# Substitutions in a nanobody designed against arsenate reductase

The starting design is a 126-residue nanobody (VHH) that sits against arsenate reductase (glutaredoxin) from a Poribacteria bacterium, making contact through all three complementarity-determining regions (CDRs).

Target sequence: MAKDWTLYHNPGCSKSRAAMAYLTDEGIDVDVVEYLDAPPTEGDIRNLLGKLGLAVRDIIRDGEDEYDEAGLGDETLSDGALIAAIVKQPILLQRPIIVRGDSAVIGRPTETIDDLR

Starting design: DVQLVESGGGLVQAGGSLRVSCAASGRTFSIVAMGWFRQAPGKEREFVAAILSFNDRAYYADSVKGRFTISRDSAKNTVYLQMNSLKPEDTAVYYCAAGVSNKYNLLPTESFYAYWGQGTQVTVSS

A model of the two together, with the target as the first chain:
């Protein structure tokens, strides 16, 4: 059964847990993707970017050691190289991401989820 | 509701610097981006800069890149615009704006922003 809502979830992240709690409290049936264990594909990331309306650098967490280790501070890197870096090191993905149909939000703050209702 | 109050505008000589600030109050937890627009006499209001709340990434109009810096103090719900190397062409009323929309591709457009301040005058003399 395909659910209308998807949550890209990191249980170790307080904002990601807040998004889960919000969806549960609102009675929303959500498909949970623990993306650290089941990394998104490049196609999944491109699809997310289209739904979010964001550039790839907007969804990269630049505070992770993996960011510096992969040299992502080089502004000349292509979108493709950046997307590949996220696939290789999923911790780089900004979270939580909540998807409904053709739209998505970054749940920061959690109240942005209301935009999908 | 969100209220936005700008401060720090004034008169400055060309080549000088000025910092304007915008304090947000009310339901500020819903803000996803804050930005600055400006309107010179007889012209349309134009985008200057914006900053995203969730990652502090900054965006600038081409006309101000390298001269202006937007920054945010999340503890104070305040956004700043540091304006260096000011030109007479920078003379305008500067408006603070706050967005609560998930349509980030519209970030440099007025339609992204639901809340607006009253504006602060910046005048750059030659």
């Amino acid at each position: 059964m395909a659910k209308d809502w998807t949550l890209y979830h990191n249980p170790g992240c307080s904002k990601s847990r807040a998004a889960m709690a919000y969806l549960t409290d609102e009675g929303i049936d959500v498909d949970v993707v623990e993306y650290l264990d089941a990394p998104p594909t490049e196609g999944d990331i491109r699809n997310l970017l289209g739904k979010l309306g964001l550039a790839v650098r907007d969804i990269i967490r630049d505070g992770e050691d993996e960011y510096d280790e992969a040299g992502l501070g080089d502004e000349t890197l292509s979108d493709g190289a950046l997307i590949a870096a996220i696939v290789k090191q999923p911790i780089l993905l900004q979270r939580p991401i909540i998807v409904r149909g053709d739209s998505a939000v970054i749940g920061r703050p959690t109240e942005t989820i209301d935009d999908l209702r | 509701d969100v209220q936005l109050v700008e401060s720090g505008g004034g008169l400055v000589q060309a080549g000088g610097s000025l910092r304007v600030s915008c304090a947000a109050s009310g339901r500020t937890f819903s803000i996803v981006a804050m930005g600055w627009f400006r309107q010179a006499p007889g012209k349309e209001r134009e985008f200057v800069a914006a900053i995203l709340s969730f990652n502090d990434r900054a965006y600038y109009a081409d006309s101000v890149k390298g001269r202006f810096t937007i920054s945010r103090d999340s503890a104070k719900n305040t956004v700043y615009l540091q304006m260096n190397s000011l030109k007479p062409e920078d003379t305008a009323v500067y408006y603070c704006a706050a967005g609560v929309s998930n349509k980030y591709n519209l970030l440099p457009t007025e339609s992204f922003y639901a809340y607006w301040g009253q504006g602060t005058q910046v005048t750059v003399s030659s």

Residues are numbered sequentially along each chain, not by an antibody scheme. All structures and changes in binding described here come from computation, not from measurement.

In CDR2 of the binder, Phe54 rests on target Leu54, Ile106 and Arg108. Three of its neighbours converge on target Asp58: Asn55 hydrogen-bonds to its backbone, Tyr59 offers another hydrogen bond, and Arg57 forms a salt bridge. In CDR3, Asn102 lies against target Val105 and Asp115, Tyr104 meets target Leu54, and Asn105 shares a backbone hydrogen bond with target Gly53. From CDR1, Phe29 reaches target Glu111. Each mutant is made from, and compared with, the best design so far, called the reference.

1. I31T replaces a CDR1 isoleucine that only grazes target Pro109. The mutant is predicted to be about equivalent to the reference and is not kept. Threonine makes the same glancing contact, and binder Leu52 now meets target Asp58. Position 31 is probably too peripheral for the added polarity to matter.

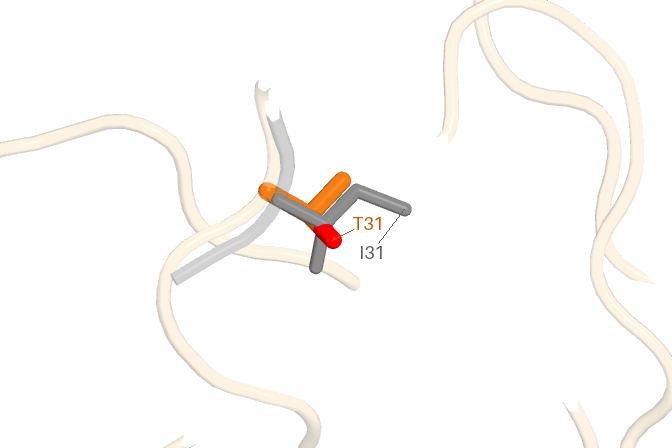
Close-up of I31T, with the old side chain gray and the new one orange; target residues, blue in other close-ups, are too distant to be drawn. These views use one predicted model apiece and draw its polar contacts as dashes; the text goes by what most predictions agree on, which may be fewer bonds.

2. N55Y and Y104L alter the CDR2 asparagine bonded to the backbone of target Asp58 and the CDR3 tyrosine lying on target Leu54. In the model, the pair is likely detrimental to binding. The mutant cannot be placed reliably on the target. Crowding at position 55 and loss of the ring at 104 are both plausible causes, but they cannot be separated.

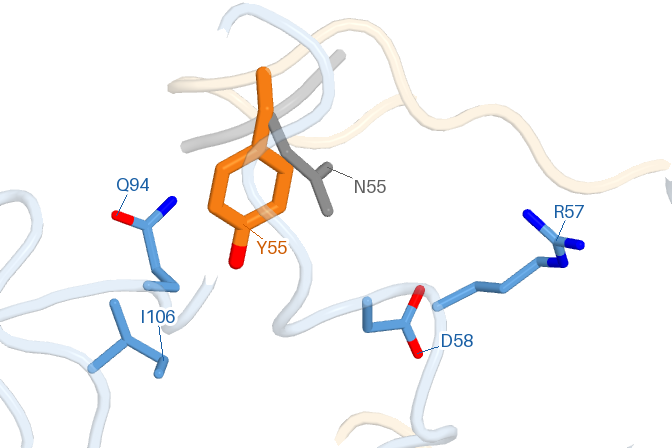
N55Y, with the mutant laid onto the earlier design's pose, beside target Arg57, Asp58, Gln94 and Ile106.

3. S30L and Y59D change a CDR1 serine that skims target Pro109 and the CDR2 tyrosine bonded to target Asp58. Calculations indicate that together they disfavor complex formation. No dependable binding geometry emerges. A new carboxylate near target Asp58 may be repelled, although the leucine could also contribute.

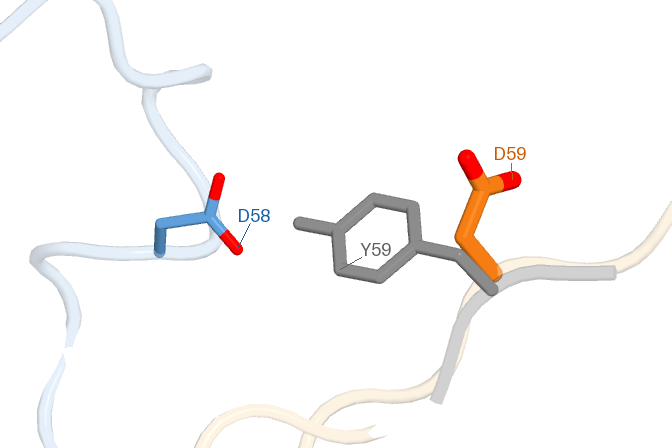
Close-up of Y59D with target Asp58.

4. R57K exchanges the binder arginine that lies against target Arg57 and forms a salt bridge with target Asp58. Relative to the reference, it seems to disfavor the modelled complex. The mutant's orientation is uncertain. Since lysine retains the positive charge, the reach and hydrogen-bonding geometry of arginine's flat guanidinium group probably matter here.

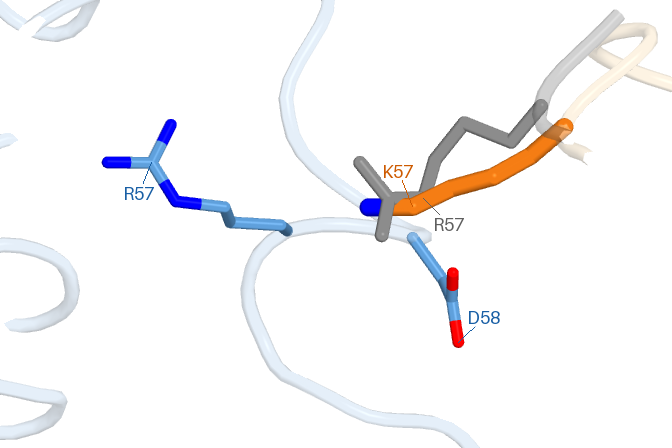
Close-up of R57K with target Arg57 and Asp58.

5. N102S shortens the CDR3 residue that contacts target Val105 and Asp115 and bonds to the latter through its own backbone. What follows is a large enhancement of predicted binding, and this mutant becomes the reference. Serine preserves those contacts and adds a side-chain hydrogen bond to target Asp115. Its compact hydroxyl appears better placed to meet the carboxylate than the longer amide.

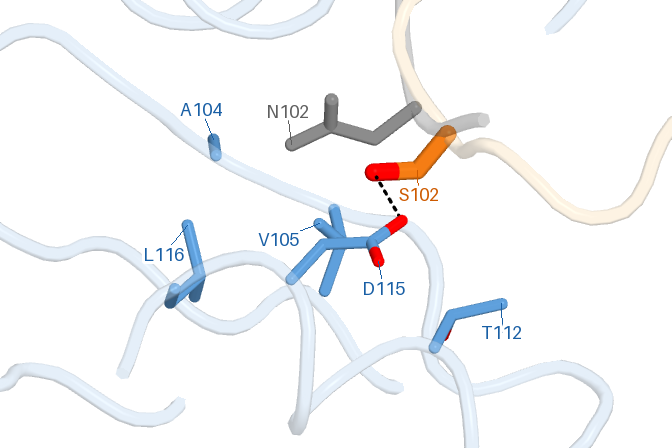
N102S among target Ala104, Val105, Thr112, Asp115 and Leu116.

6. S53D puts a negative charge at a CDR2 position with no persistent target contact. Its computed consequence is no appreciable difference, and the serine stays. Aspartate also finds no lasting partner, which suggests that it is not positioned to pair with target Arg108.

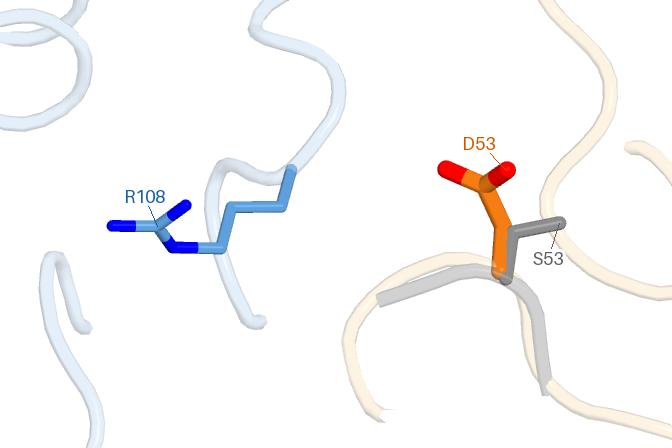
Close-up of S53D with target Arg108.

7. S101R enlarges a CDR3 serine that only brushes target Asp115. Predicted binding is worse than for the reference. Despite its complementary charge, the arginine remains in marginal contact with that aspartate and forms no salt bridge. The contacts do not explain the loss.

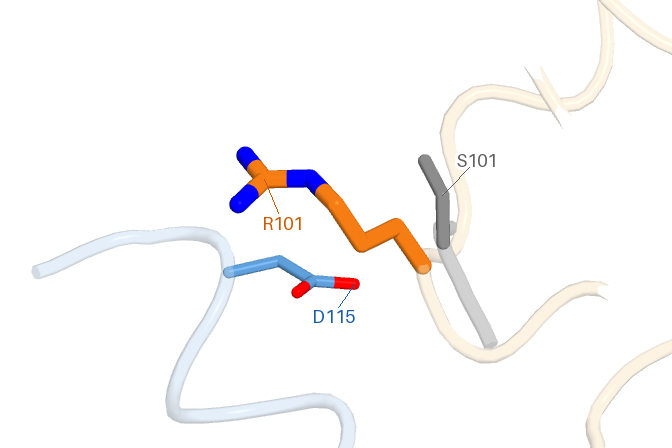
Close-up of S101R with target Asp115.

8. R57F substitutes an aromatic ring for the binder arginine paired with target Asp58. By calculation, it is likely to be highly detrimental to binding. Phenylalanine still lies against target Arg57 and Asp58, but the salt bridge is gone. Taken with the lysine mutant, this implies that neither packing nor charge alone replaces what arginine provides.

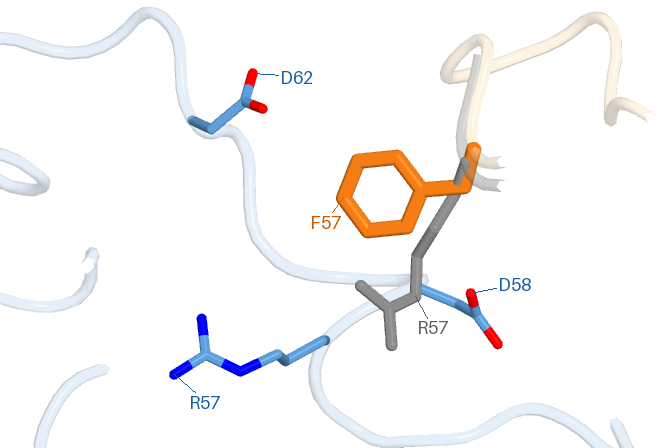
R57F beside target Arg57, Asp58 and Asp62.

9. Y59Q and L107I replace the CDR2 tyrosine bonded to target Asp58 and a CDR3 leucine without sustained target contact. Calculations indicate that the pair strongly favors complex formation, and both join N102S in the new reference. Neither new residue holds a contact with the target, so the tyrosine's hydrogen bond appears dispensable. Elsewhere, binder Ser102 gains contact with target Thr112, and binder Tyr104 with target Leu52. Binder Arg57 keeps its salt bridge to target Asp58 but loses its packing there, and sits near the like charge of target Arg57. A small resettling of the interface may underlie the gain, which cannot be assigned to either substitution alone.

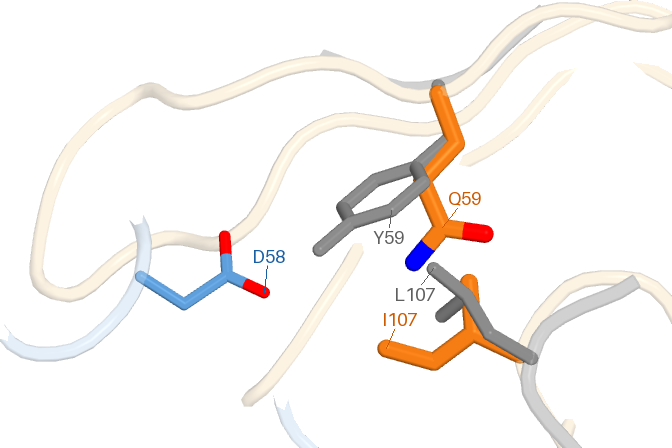
Close-up of Y59Q and L107I with target Asp58.

10. F54Q places an amide where the CDR2 phenylalanine rests, in the current reference, on target Gln94, Ile106 and Arg108. Relative to that reference, it seems to disfavor the modelled complex strongly. Glutamine still contacts target Ile106 and Arg108, and hydrogen-bonds to target Gln94 and the backbone of Asp58. Binder Phe29 and Arg57 gain packing, whereas binder Tyr104 no longer lies against target Ile106. The new hydrogen bonds, which must compete with water, probably cannot repay the loss of a broad nonpolar ring.

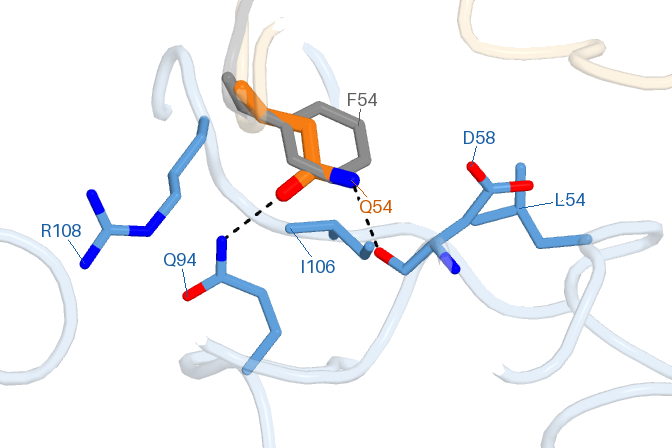
F54Q among target Leu54, Asp58, Gln94, Ile106 and Arg108.

11. N55H and R57F change the two CDR2 residues that hold target Asp58, one by its backbone and the other by its charge. The predicted result is a severe impairment of binding. The model gives no trustworthy arrangement for this complex. R57F alone is very costly in an earlier reference and may suffice to explain the result, leaving the effect of histidine unknown.

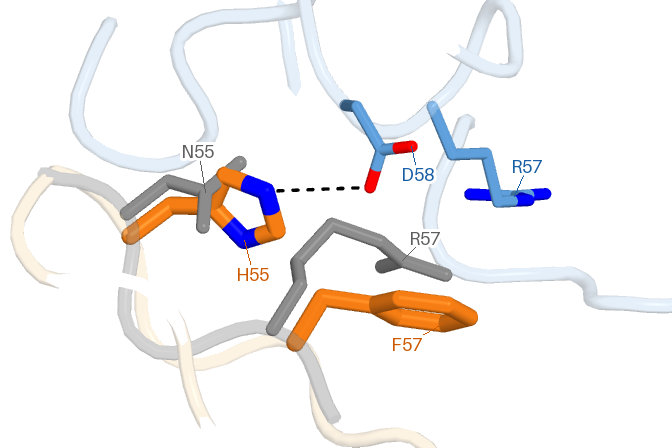
R57F and N55H beside target Arg57 and Asp58.

12. S102T adds a methyl group to the CDR3 serine that contacts target Val105, Thr112 and Asp115 and bonds to the aspartate through both backbone and side chain. Its computed consequence for complex formation is a loss. Threonine retains all these interactions, and binder Phe29 gains contact with target Glu111, so the contacts offer no direct explanation. A branched side chain may simply fit this site less comfortably.

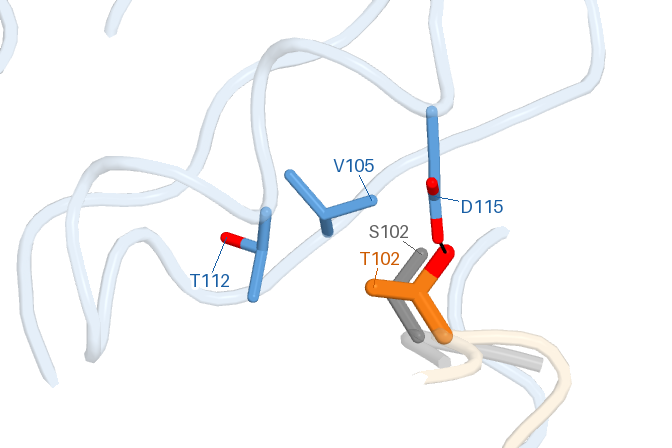
S102T beside target Val105, Thr112 and Asp115.

13. F54L exchanges the CDR2 ring lying on target Gln94, Ile106 and Arg108 for an aliphatic side chain. The mutant is predicted to bind far worse than the reference. Leucine touches the same residues, but binder Tyr104 loses both its packing against target Ile106 and its hydrogen bond to that residue's backbone. Binder Asn55 switches from the backbone of target Asp58 to its side chain, and binder Arg57 regains packing there. As with glutamine, the disturbance reaches CDR3, suggesting that the size and shape of phenylalanine help to seat both loops.

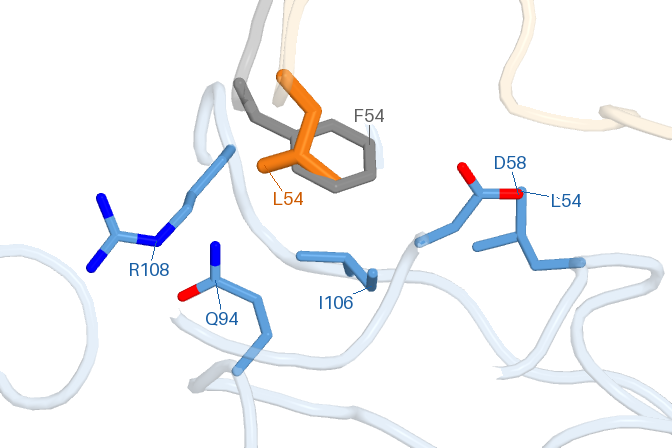
F54L among target Leu54, Asp58, Gln94, Ile106 and Arg108.

14. N55S and S102D alter the CDR2 asparagine bonded to the backbone of target Asp58 and the CDR3 serine bonded to target Asp115. The combination is expected to be highly detrimental to binding. Its placement is too uncertain for contacts to be read. Aspartate at 102 would plausibly repel target Asp115, and serine at 55 may be too short to reach its partner, but neither effect is isolated.

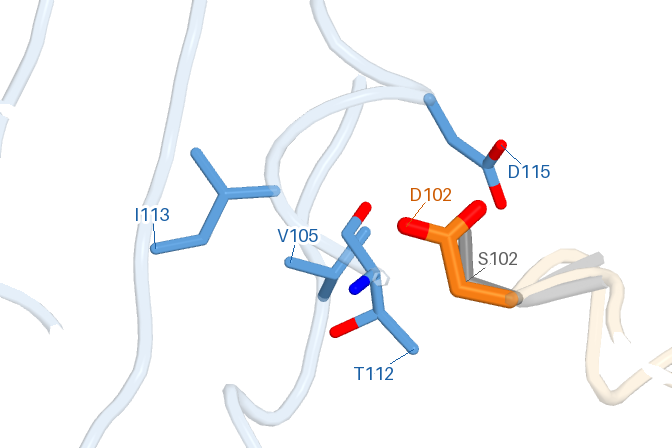
S102D, with the mutant laid onto the earlier design's pose, beside target Val105, Thr112, Ile113 and Asp115.

15. F29Y adds a hydroxyl to a CDR1 ring that, in the reference, only skirts target Pro109 and Glu111. Calculations indicate that it is roughly neutral toward complex formation, and it is not carried forward. Tyrosine settles against target Glu111, and the charges of binder Arg57 and target Arg57 are no longer close. These changes bring no evident benefit, perhaps because position 29 lies at the rim of the interface.

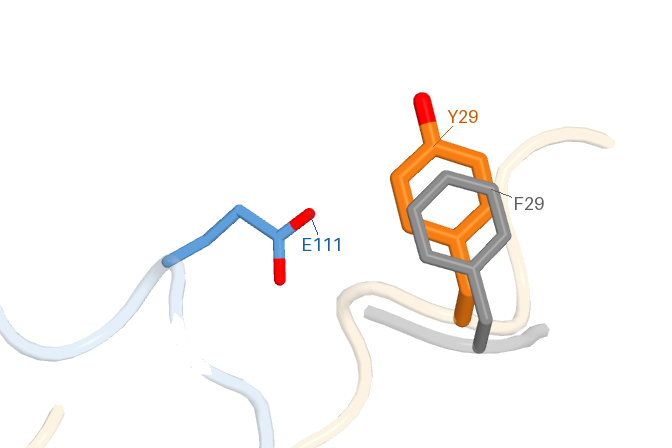
Close-up of F29Y with target Glu111.

16. V32H replaces a CDR1 valine in light contact with target Pro109 and Thr112. Relative to the reference, it seems to disfavor the modelled complex greatly. Histidine lies against target Thr112, while binder Ser102 loses that contact. Binder Tyr104 gives up target Leu52 and its hydrogen bond to the backbone of target Ile106, although binder Phe54 and Arg57 gain some packing. The larger side chain probably pushes CDR3 out of its preferred position.

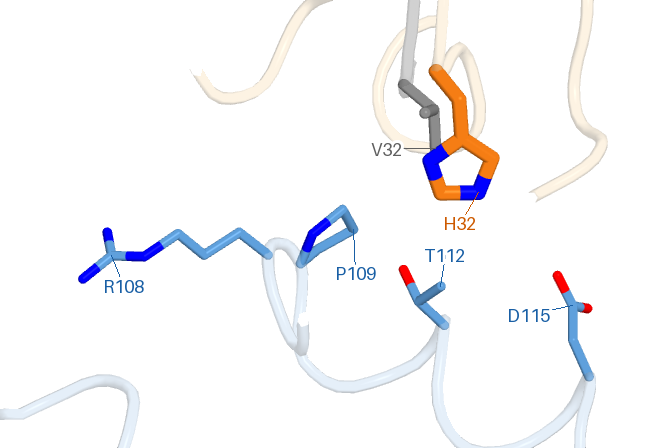
V32H beside target Arg108, Pro109, Thr112 and Asp115.

17. S102R introduces a long, positive side chain where the CDR3 serine meets target Val105 and Thr112 and bonds to Asp115. What follows is a large impairment of predicted binding. No well-defined complex is obtained. Although arginine could in principle pair with the aspartate, its bulk probably cannot be accommodated, in keeping with the preference for serine over asparagine and threonine.

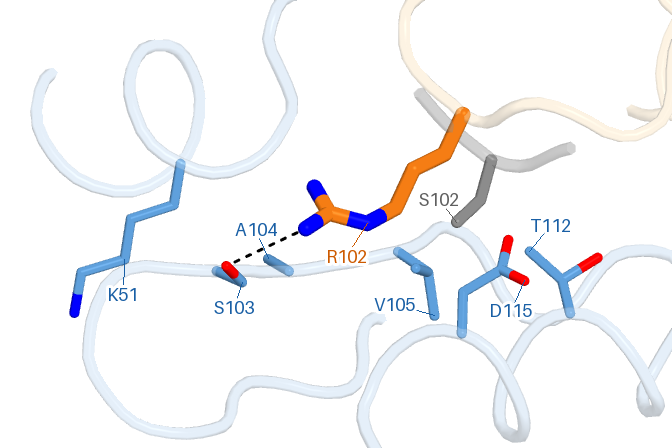
S102R among target Lys51, Ser103, Ala104, Val105, Thr112 and Asp115.

The best design overall is mutant 9, which carries Y59Q, N102S and L107I. It is predicted to bind far better than the starting design, and its interface is modelled with confidence.

Final design: DVQLVESGGGLVQAGGSLRVSCAASGRTFSIVAMGWFRQAPGKEREFVAAILSFNDRAQYADSVKGRFTISRDSAKNTVYLQMNSLKPEDTAVYYCAAGVSSKYNLIPTESFYAYWGQGTQVTVSS

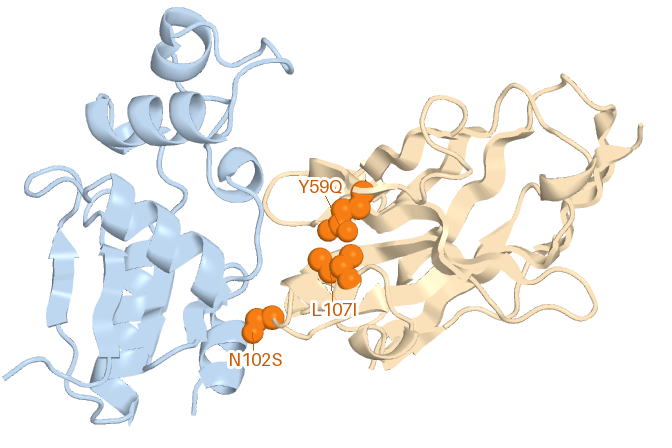
The whole final complex, with the target pale blue, the binder pale orange and the side chains that differ from the start as orange spheres.

The predictions favor a binder whose interface is carried by positions 54, 55 and 57 of CDR2 and positions 102 and 104 of CDR3. Position 54 prefers phenylalanine, whose ring covers target Gln94, Ile106 and Arg108. Position 57 prefers arginine, salt-bridged to target Asp58. Position 102 prefers serine, small enough to fit beside target Val105 and Thr112 while hydrogen-bonding to Asp115. Binder Asn55 bonds to the backbone of target Asp58, and binder Tyr104 covers target Leu52, Leu54 and Ile106 while bonding to the backbone of the last. Both seem worth retaining, although neither is substituted on its own. Gln59 and Ile107 of the binder are favored as a pair, apparently through indirect effects.

The predictions argue against leucine or glutamine at binder position 54, lysine or phenylalanine at 57, branching or bulk at 102, histidine at 32 and arginine at 101. Acidic residues facing target Asp58 or Asp115 also look unfavorable, though that evidence comes only from double mutants. The substitutions tried at 29, 31 and 53 are tolerated without benefit. Across this site, an added contact is not in itself a predicted gain, and it appears costly when it comes at the expense of the fit of CDR3.